Editing a nanobody against a dynein light chain

The target was a dynein light chain from Prymnesiaceae, possibly a single domain of the full protein. The site lay on two helices and an adjoining loop, and the binder was a 114-residue nanobody. All structures and binding effects described here were computed rather than measured.

Target sequence: MEDDGEDGAFDVAAVKATIIKICKALLMGGVTNDVAVPFQHAKVGQWTTTIVENTLKELAIANGDAAKNGQQKYKYVVNAHLQQKVGAGLVTACATYGEKATDGIACVKWESEAIQIMVVVYGIAV

Starting binder sequence: QVQLQESGGGLVQAGGSLRLSCAASGSITNIDAMGWYRQAPGKQREFVAISLTYSTIYAGSVKGRFTISRDNAKNTVYLQMNSLEPEDTAVYYCNVLWEDRFYWGQGTQVTVSA

The predicted pose of the binder on its target:
Amino acid sequence: MEDDGEDGAFDVAAVKATIIKICKALLMGGVTNDVAVPFQHAKVGQWTTTIVENTLKELAIANGDAAKNGQQKYKYVVNAHLQQKVGAGLVTACATYGEKATDGIACVKWESEAIQIMVVVYGIAV
Amino acid sequence: QVQLQESGGGLVQAGGSLRLSCAASGSITNIDAMGWYRQAPGKQREFVAISLTYSTIYAGSVKGRFTISRDNAKNTVYLQMNSLEPEDTAVYYCNVLWEDRFYWGQGTQVTVSA
Repeated sequence: MEDDGEDGAFDVAAVKATIIKICKALLMGGVTNDVAVPFQHAKVGQWTTTIVENTLKELAIANGDAAKNGQQKYKYVVNAHLQQKVGAGLVTACATYGEKATDGIACVKWESEAIQIMVVVYGIAV
Repeated sequence: QVQLQESGGGLVQAGGSLRLSCAASGSITNIDAMGWYRQAPGKQREFVAISLTYSTIYAGSVKGRFTISRDNAKNTVYLQMNSLEPEDTAVYYCNVLWEDRFYWGQGTQVTVSA
């Protein structure tokens, strides 16, 4: 699912940057920027919910402001897959049917030594 | 070059409140995120709160008691800490994410006595 999103409205780079900020803020620990928390079964639900909800909020509010200035308005879907790094593989796929010129998809894989998470944002022009 | 100046730490009795401030200076614009981490004696530095452009994220241990806010015109982030507990005793570090890099303050001590 490759969509350049560069036809004006869906800014893939900005969406990815938002996802990365949230993952770093939530999953970093220790004394350095690259030290992440260990996998914690009891917190996985909170982590995934926090990532999804705050990503959506950041995008929806930013787009609401941009739409007031004539930019494309979007509906967003945010999905997150978080797993412990134990050697298991994960393959996912998705597709959308819509308008290539305005719709977009952004995907970020964020990982540490113990955790990997894949966050996908779909933006559908409305 | 980004420089961070924290203030507002101190000694307070359990149940009390403190307000931390951190101002970022230098030739910086469009700060991505500003936040707070803390490190108690003998523990790793842990996340406390972060302010993104439109949302905030809190560690579970402080949710409902701490409030983060920021003033983008002053490049300043605040942490209002209410209902403080002895477990909140730590050095609190200001953190700024700018141009994909983290910048840290030197820390301010918060001590909560029983």

Residues were numbered sequentially along each chain, without an antibody numbering scheme. In the starting model, CDR2 of the binder lay across both helices, touching target K21, I22 and A25 on the first and residues from T50 to A62 on the second. Binder D32 in CDR1 formed a salt bridge with target K21, and CDR3 reached target K21, K24 and M28. Each round edited the best binder so far, termed the parent sequence.

Round 1 tested D32W+L52R, which showed a large predicted loss of affinity relative to the parent sequence. The variant could not be placed reliably on the target. Binder D32 had paired with target K21, while binder L52 had rested against target K21, I22 and E58. Removing an acid and adding a positive charge beside the same lysine was plausibly unfavorable, although the edits were not tested separately.

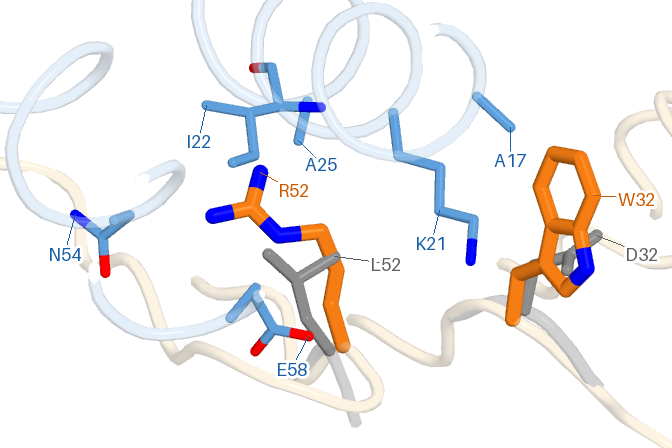
D32W+L52R is overlaid on the earlier pose near target K21, I22 and E58, with old side chains in gray, new ones in orange and target residues in blue. Each close-up shows one of several predicted models, with close polar atoms joined by dashes; the text follows the consensus of the predictions, so the two can differ.

In round 2, the binder carrying T53A+I57N+F102L roughly matched the parent sequence in predicted binding. Alanine at CDR2 position 53 kept the backbone hydrogen bond to target E58. Binder N57 still touched target T50, and it hydrogen bonded to target E53 and N54 where isoleucine had packed against N54. In CDR3, L102 kept target M28 but exchanged K24 for N33. These and smaller rearrangements elsewhere brought no net benefit.

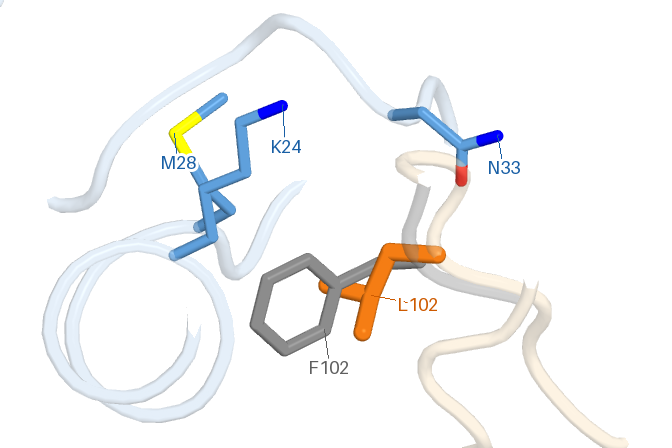
F102L is shown with target K24, M28 and N33, with the old binder overlaid on the new pose.

Round 3 introduced S55T+F102A, which was predicted to stabilize the complex and became the parent sequence. Like serine, binder T55 packed against target K57 and hydrogen bonded to target E58 through both backbone and side chain. Binder A102 gave up the phenylalanine's contacts with target K24 and M28, and the salt bridge from binder D100 to K24 also disappeared. The contacts did not explain the gain, though the branched threonine may have steadied CDR2.

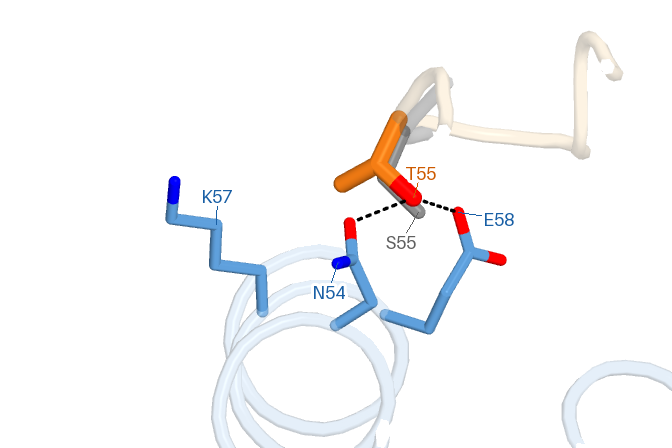
S55T is shown with target N54, K57 and E58.

In round 4, Y54D+T55I caused a steep drop in predicted affinity, and no dependable pose was obtained. Binder Y54 had lain against target E58, I61 and A62. Aspartate removed that aromatic surface and put a negative charge near E58, while isoleucine removed the hydroxyl that had bonded to the same glutamate. Either change could have disrupted CDR2.

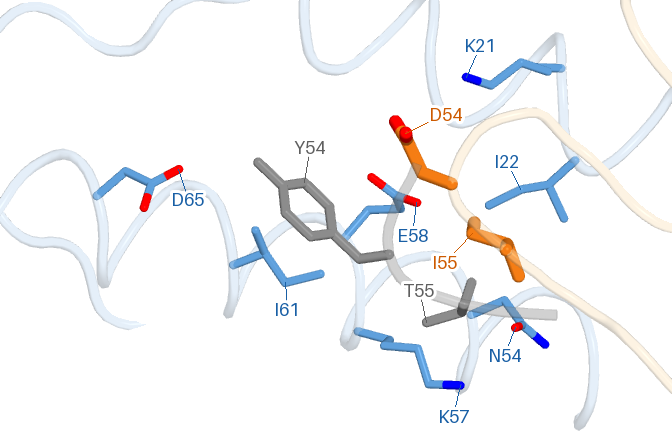
Y54D+T55I is shown with nearby target residues including K57, E58, I61 and D65.

The round 5 variant, T56A+R101D, performed about as well as the parent sequence in modelled binding. CDR2 position 56 only grazed target N54 with either side chain. CDR3 position 101 had no persistent contact before or after, consistent with its tolerance of a charge reversal.

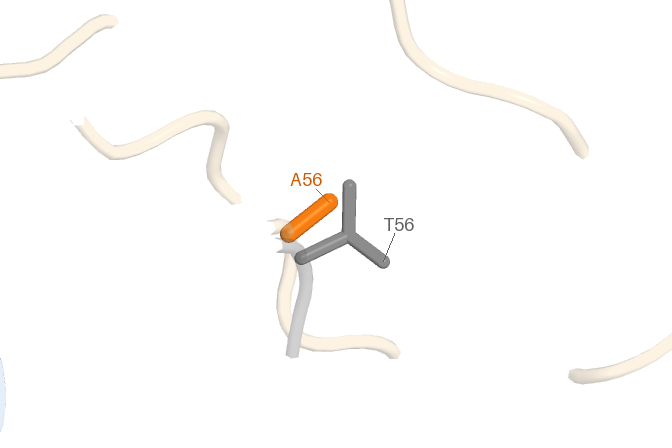
T56A is shown, with no target residue close enough to draw.

Round 6 applied T29S+W98D, which left the predicted stability of the complex essentially unchanged. Neither position 29 in CDR1 nor position 98 in CDR3 engaged the target steadily in either model, so removing the tryptophan sacrificed no packing across the interface.

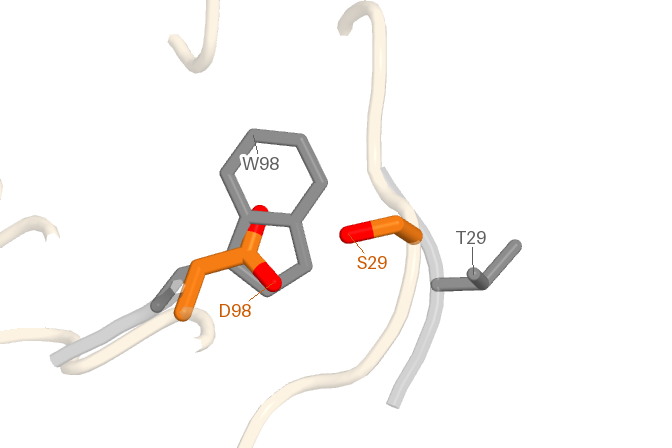
T29S+W98D is shown, with no target residue within drawing range.

In round 7, I50V+T56E showed no appreciable change in predicted affinity. The smaller valine in CDR2 still packed against target A25, and binder E56 remained at the fringe of target N54. Binder T55 gained packing against target E58, while binder I57 lost it against target T50. The sequence from round 3 was retained.

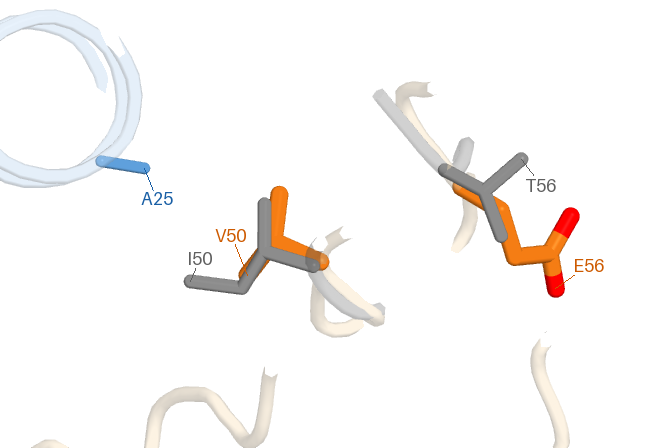
I50V+T56E is shown with target A25.

Round 8 examined I50F+A102Y, which underperformed the parent sequence in predicted binding. Binder F50 kept the contact with target A25. Unlike alanine, binder Y102 packed against target K24 and M28 and hydrogen bonded to the backbone of K24 and A25, and binder L97 also reached K24. The added contacts therefore did not account for the result. One or both rings may have crowded the first helix.

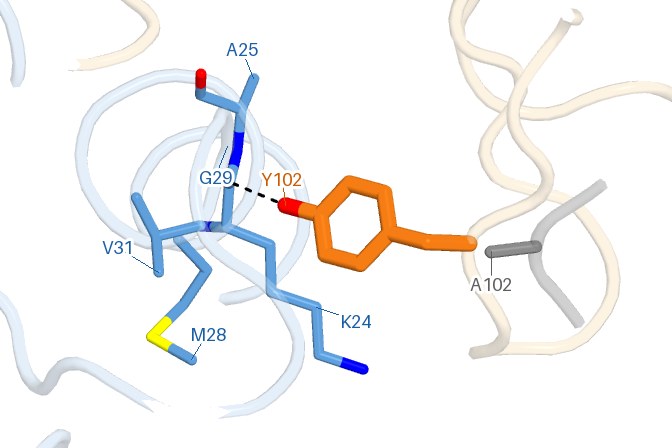
A102Y is shown with target K24, A25, M28, G29 and V31.

In round 9, T53S+N95S had little computed effect on the stability of the complex. Binder T53 had by then only brushed target K21 and E58, and serine brushed E58 alone. Position 95, at the base of CDR3, stayed clear of the target. Together with round 2, this suggested that position 53 accepted several small side chains.

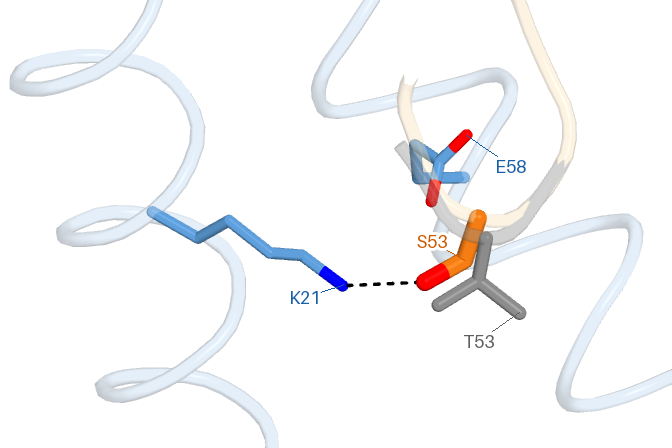
T53S is shown with target K21 and E58.

Round 10 combined I28V+W98D+R101D, which showed a gain in predicted affinity and was carried forward. None of these CDR1 and CDR3 positions made a lasting target contact before or after, so direct contacts offered no explanation. W98D and R101D had each appeared in a neutral round. Together they made CDR3 more acidic, which may have suited target K21 and K24, but a contribution from I28V could not be excluded.

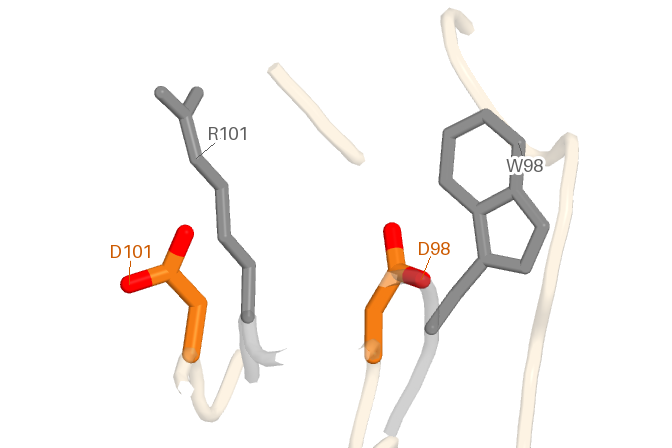
W98D and R101D are shown, with no target residue near enough to include.

In round 11, the binder carrying I50R+L52T+Y54D fell far below the parent sequence in predicted binding and had no well-defined pose. The original CDR2 side chains had covered target A25, I22, I61 and A62 and lain against K21 and E58. Charged or polar replacements were probably poor partners for this largely nonpolar surface.

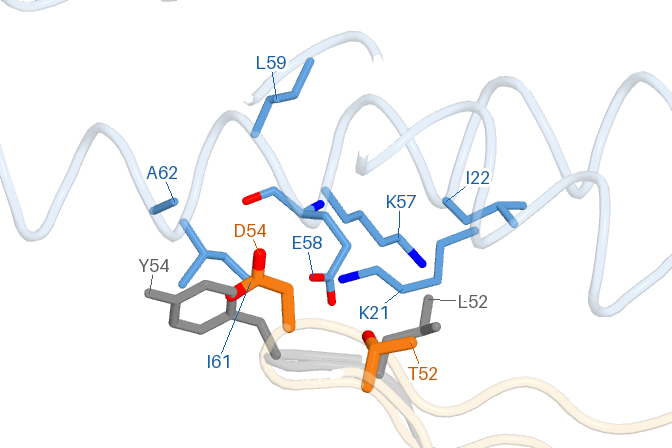
L52T and Y54D are overlaid on the earlier pose near target I22, E58, I61 and A62.

Round 12 introduced T29S+I31L, which was predicted to stabilize the complex and became the new parent sequence. Neither CDR1 residue held a contact with the target. However, binder D32 regained its salt bridge with target K21, which had lapsed, and binder L97 came to pack against target K24 and A25, while binder R45 left target G30. The effect was probably indirect, through the shape of CDR1. T29S had been part of a neutral round, which pointed tentatively to I31L.

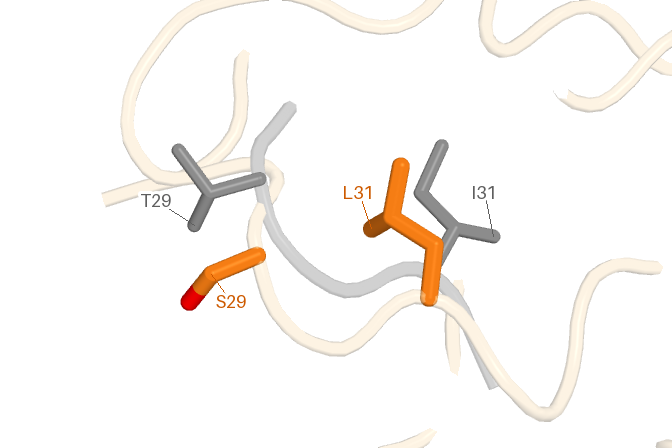
T29S+I31L is shown, with no target residue close enough to appear.

In round 13, Y54R+E99D produced a large loss of predicted affinity. Binder R54 kept the backbone bond to target E58 and still touched I61 and A62, but it no longer packed against E58 or formed a salt bridge in return. The shorter D99 kept its backbone bond to target K24 but lost the glutamate's contact with target A17. Binder A33, I57 and D101 also lost contacts with target K21, T50 and K24, respectively, suggesting a general loosening.

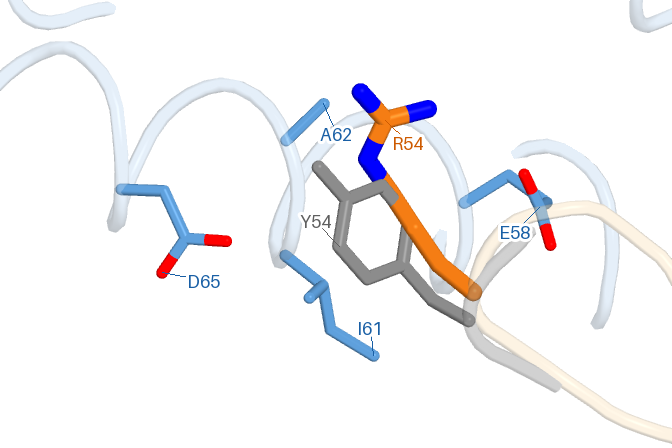
Y54R is shown with target E58, I61, A62 and D65.

The round 14 variant, L31I+T55S+D101N, greatly underperformed the parent sequence in modelled binding. Position 31 remained out of contact, and binder S55 kept the threonine's interactions while adding a hydrogen bond to target N54. Binder D101 had by then acquired a backbone bond to target K24, which asparagine lost. The equivalent bond from binder D98 and the packing of L97 against target K24 and A25 also vanished. New packing of binder D32 and L52 against target K21 evidently did not compensate for weaker CDR3 engagement.

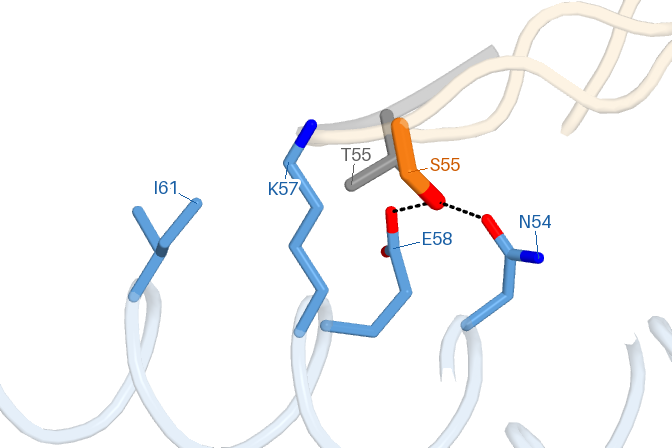
T55S is shown with target N54, K57, E58 and I61.

Round 15 tested T55P+D98W+A102L, which was predicted to destabilize the complex severely and yielded no reliable pose. Proline lacks both the hydroxyl and the backbone NH available to threonine for bonding to target E58. Binder D98 had bonded to target K24, and A102 now rested against target M28. Tryptophan and leucine had both occurred at these positions in well-placed binders, making proline the likeliest cause, though it was not isolated.

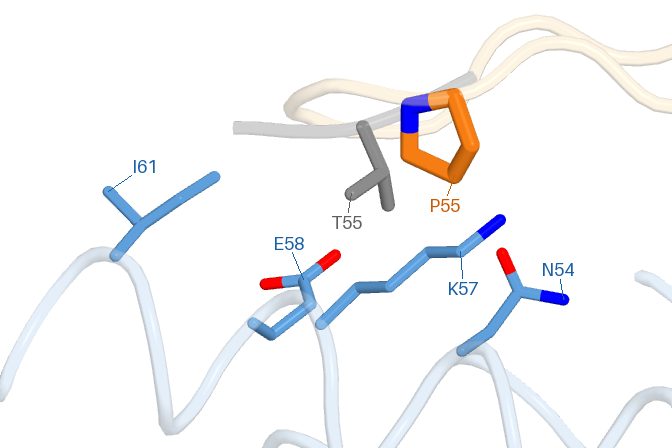
T55P is shown with target N54, K57, E58 and I61.

In round 16, Y54F+D100G showed a large fall in predicted affinity. Binder F54 preserved the tyrosine's contacts with target E58, I61 and A62, and glycine removed only a marginal contact with target K24. Elsewhere, binder D32 lost its salt bridge with target K21, and binder L97 shifted from target K24 and A25 to K21. A more flexible, less acidic CDR3 may have been responsible, but loss of the tyrosine hydroxyl could also have mattered.

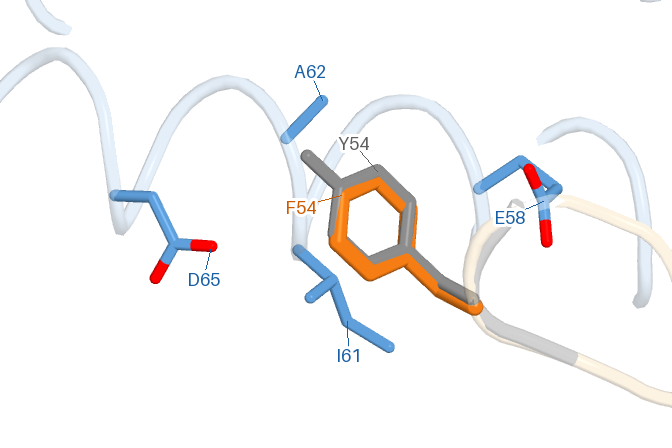
Y54F is shown with target E58, I61, A62 and D65.

The best binder overall came from round 12 and carried I28V+T29S+I31L+S55T+W98D+R101D+F102A. It was predicted to bind far better than the starting sequence, with moderate confidence in the modelled interface.

Final binder sequence: QVQLQESGGGLVQAGGSLRLSCAASGSVSNLDAMGWYRQAPGKQREFVAISLTYTTIYAGSVKGRFTISRDNAKNTVYLQMNSLEPEDTAVYYCNVLDEDDAYWGQGTQVTVSA

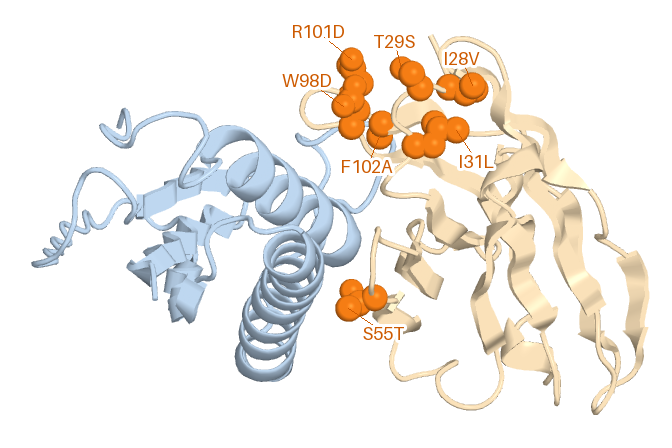
The final complex is shown with the target in pale blue, the binder in pale orange and side chains that differ from the start as orange spheres.

On the second helix, the predictions favored a CDR2 built around target E58. Binder L52 packed against target I22 and E58, Y54 covered E58, I61 and A62, and T55 supplied a hydroxyl and a backbone bond to E58. Every variant that replaced L52, Y54 or T55 was predicted to bind far more weakly, although each carried other edits. Positions 53, 56 and 57 were more tolerant.

On the first helix, the predictions favored an acid at binder position 32 for target K21, isoleucine or valine at position 50 for target A25, and leucine at position 97 for target K24 and A25. They also favored leucine at position 31, just off the interface, and an acidic CDR3 whose backbone at D98, E99 and D101 bonded to K24. Framework Y37 and F47 covered target A25, while A102 and framework W104 met target M28. Changes to avoid, judging from combined edits, were charges at the CDR2 packing positions, loss of the hydroxyl at position 55, removal of CDR3 acids, and bulky rings at positions 50 and 102.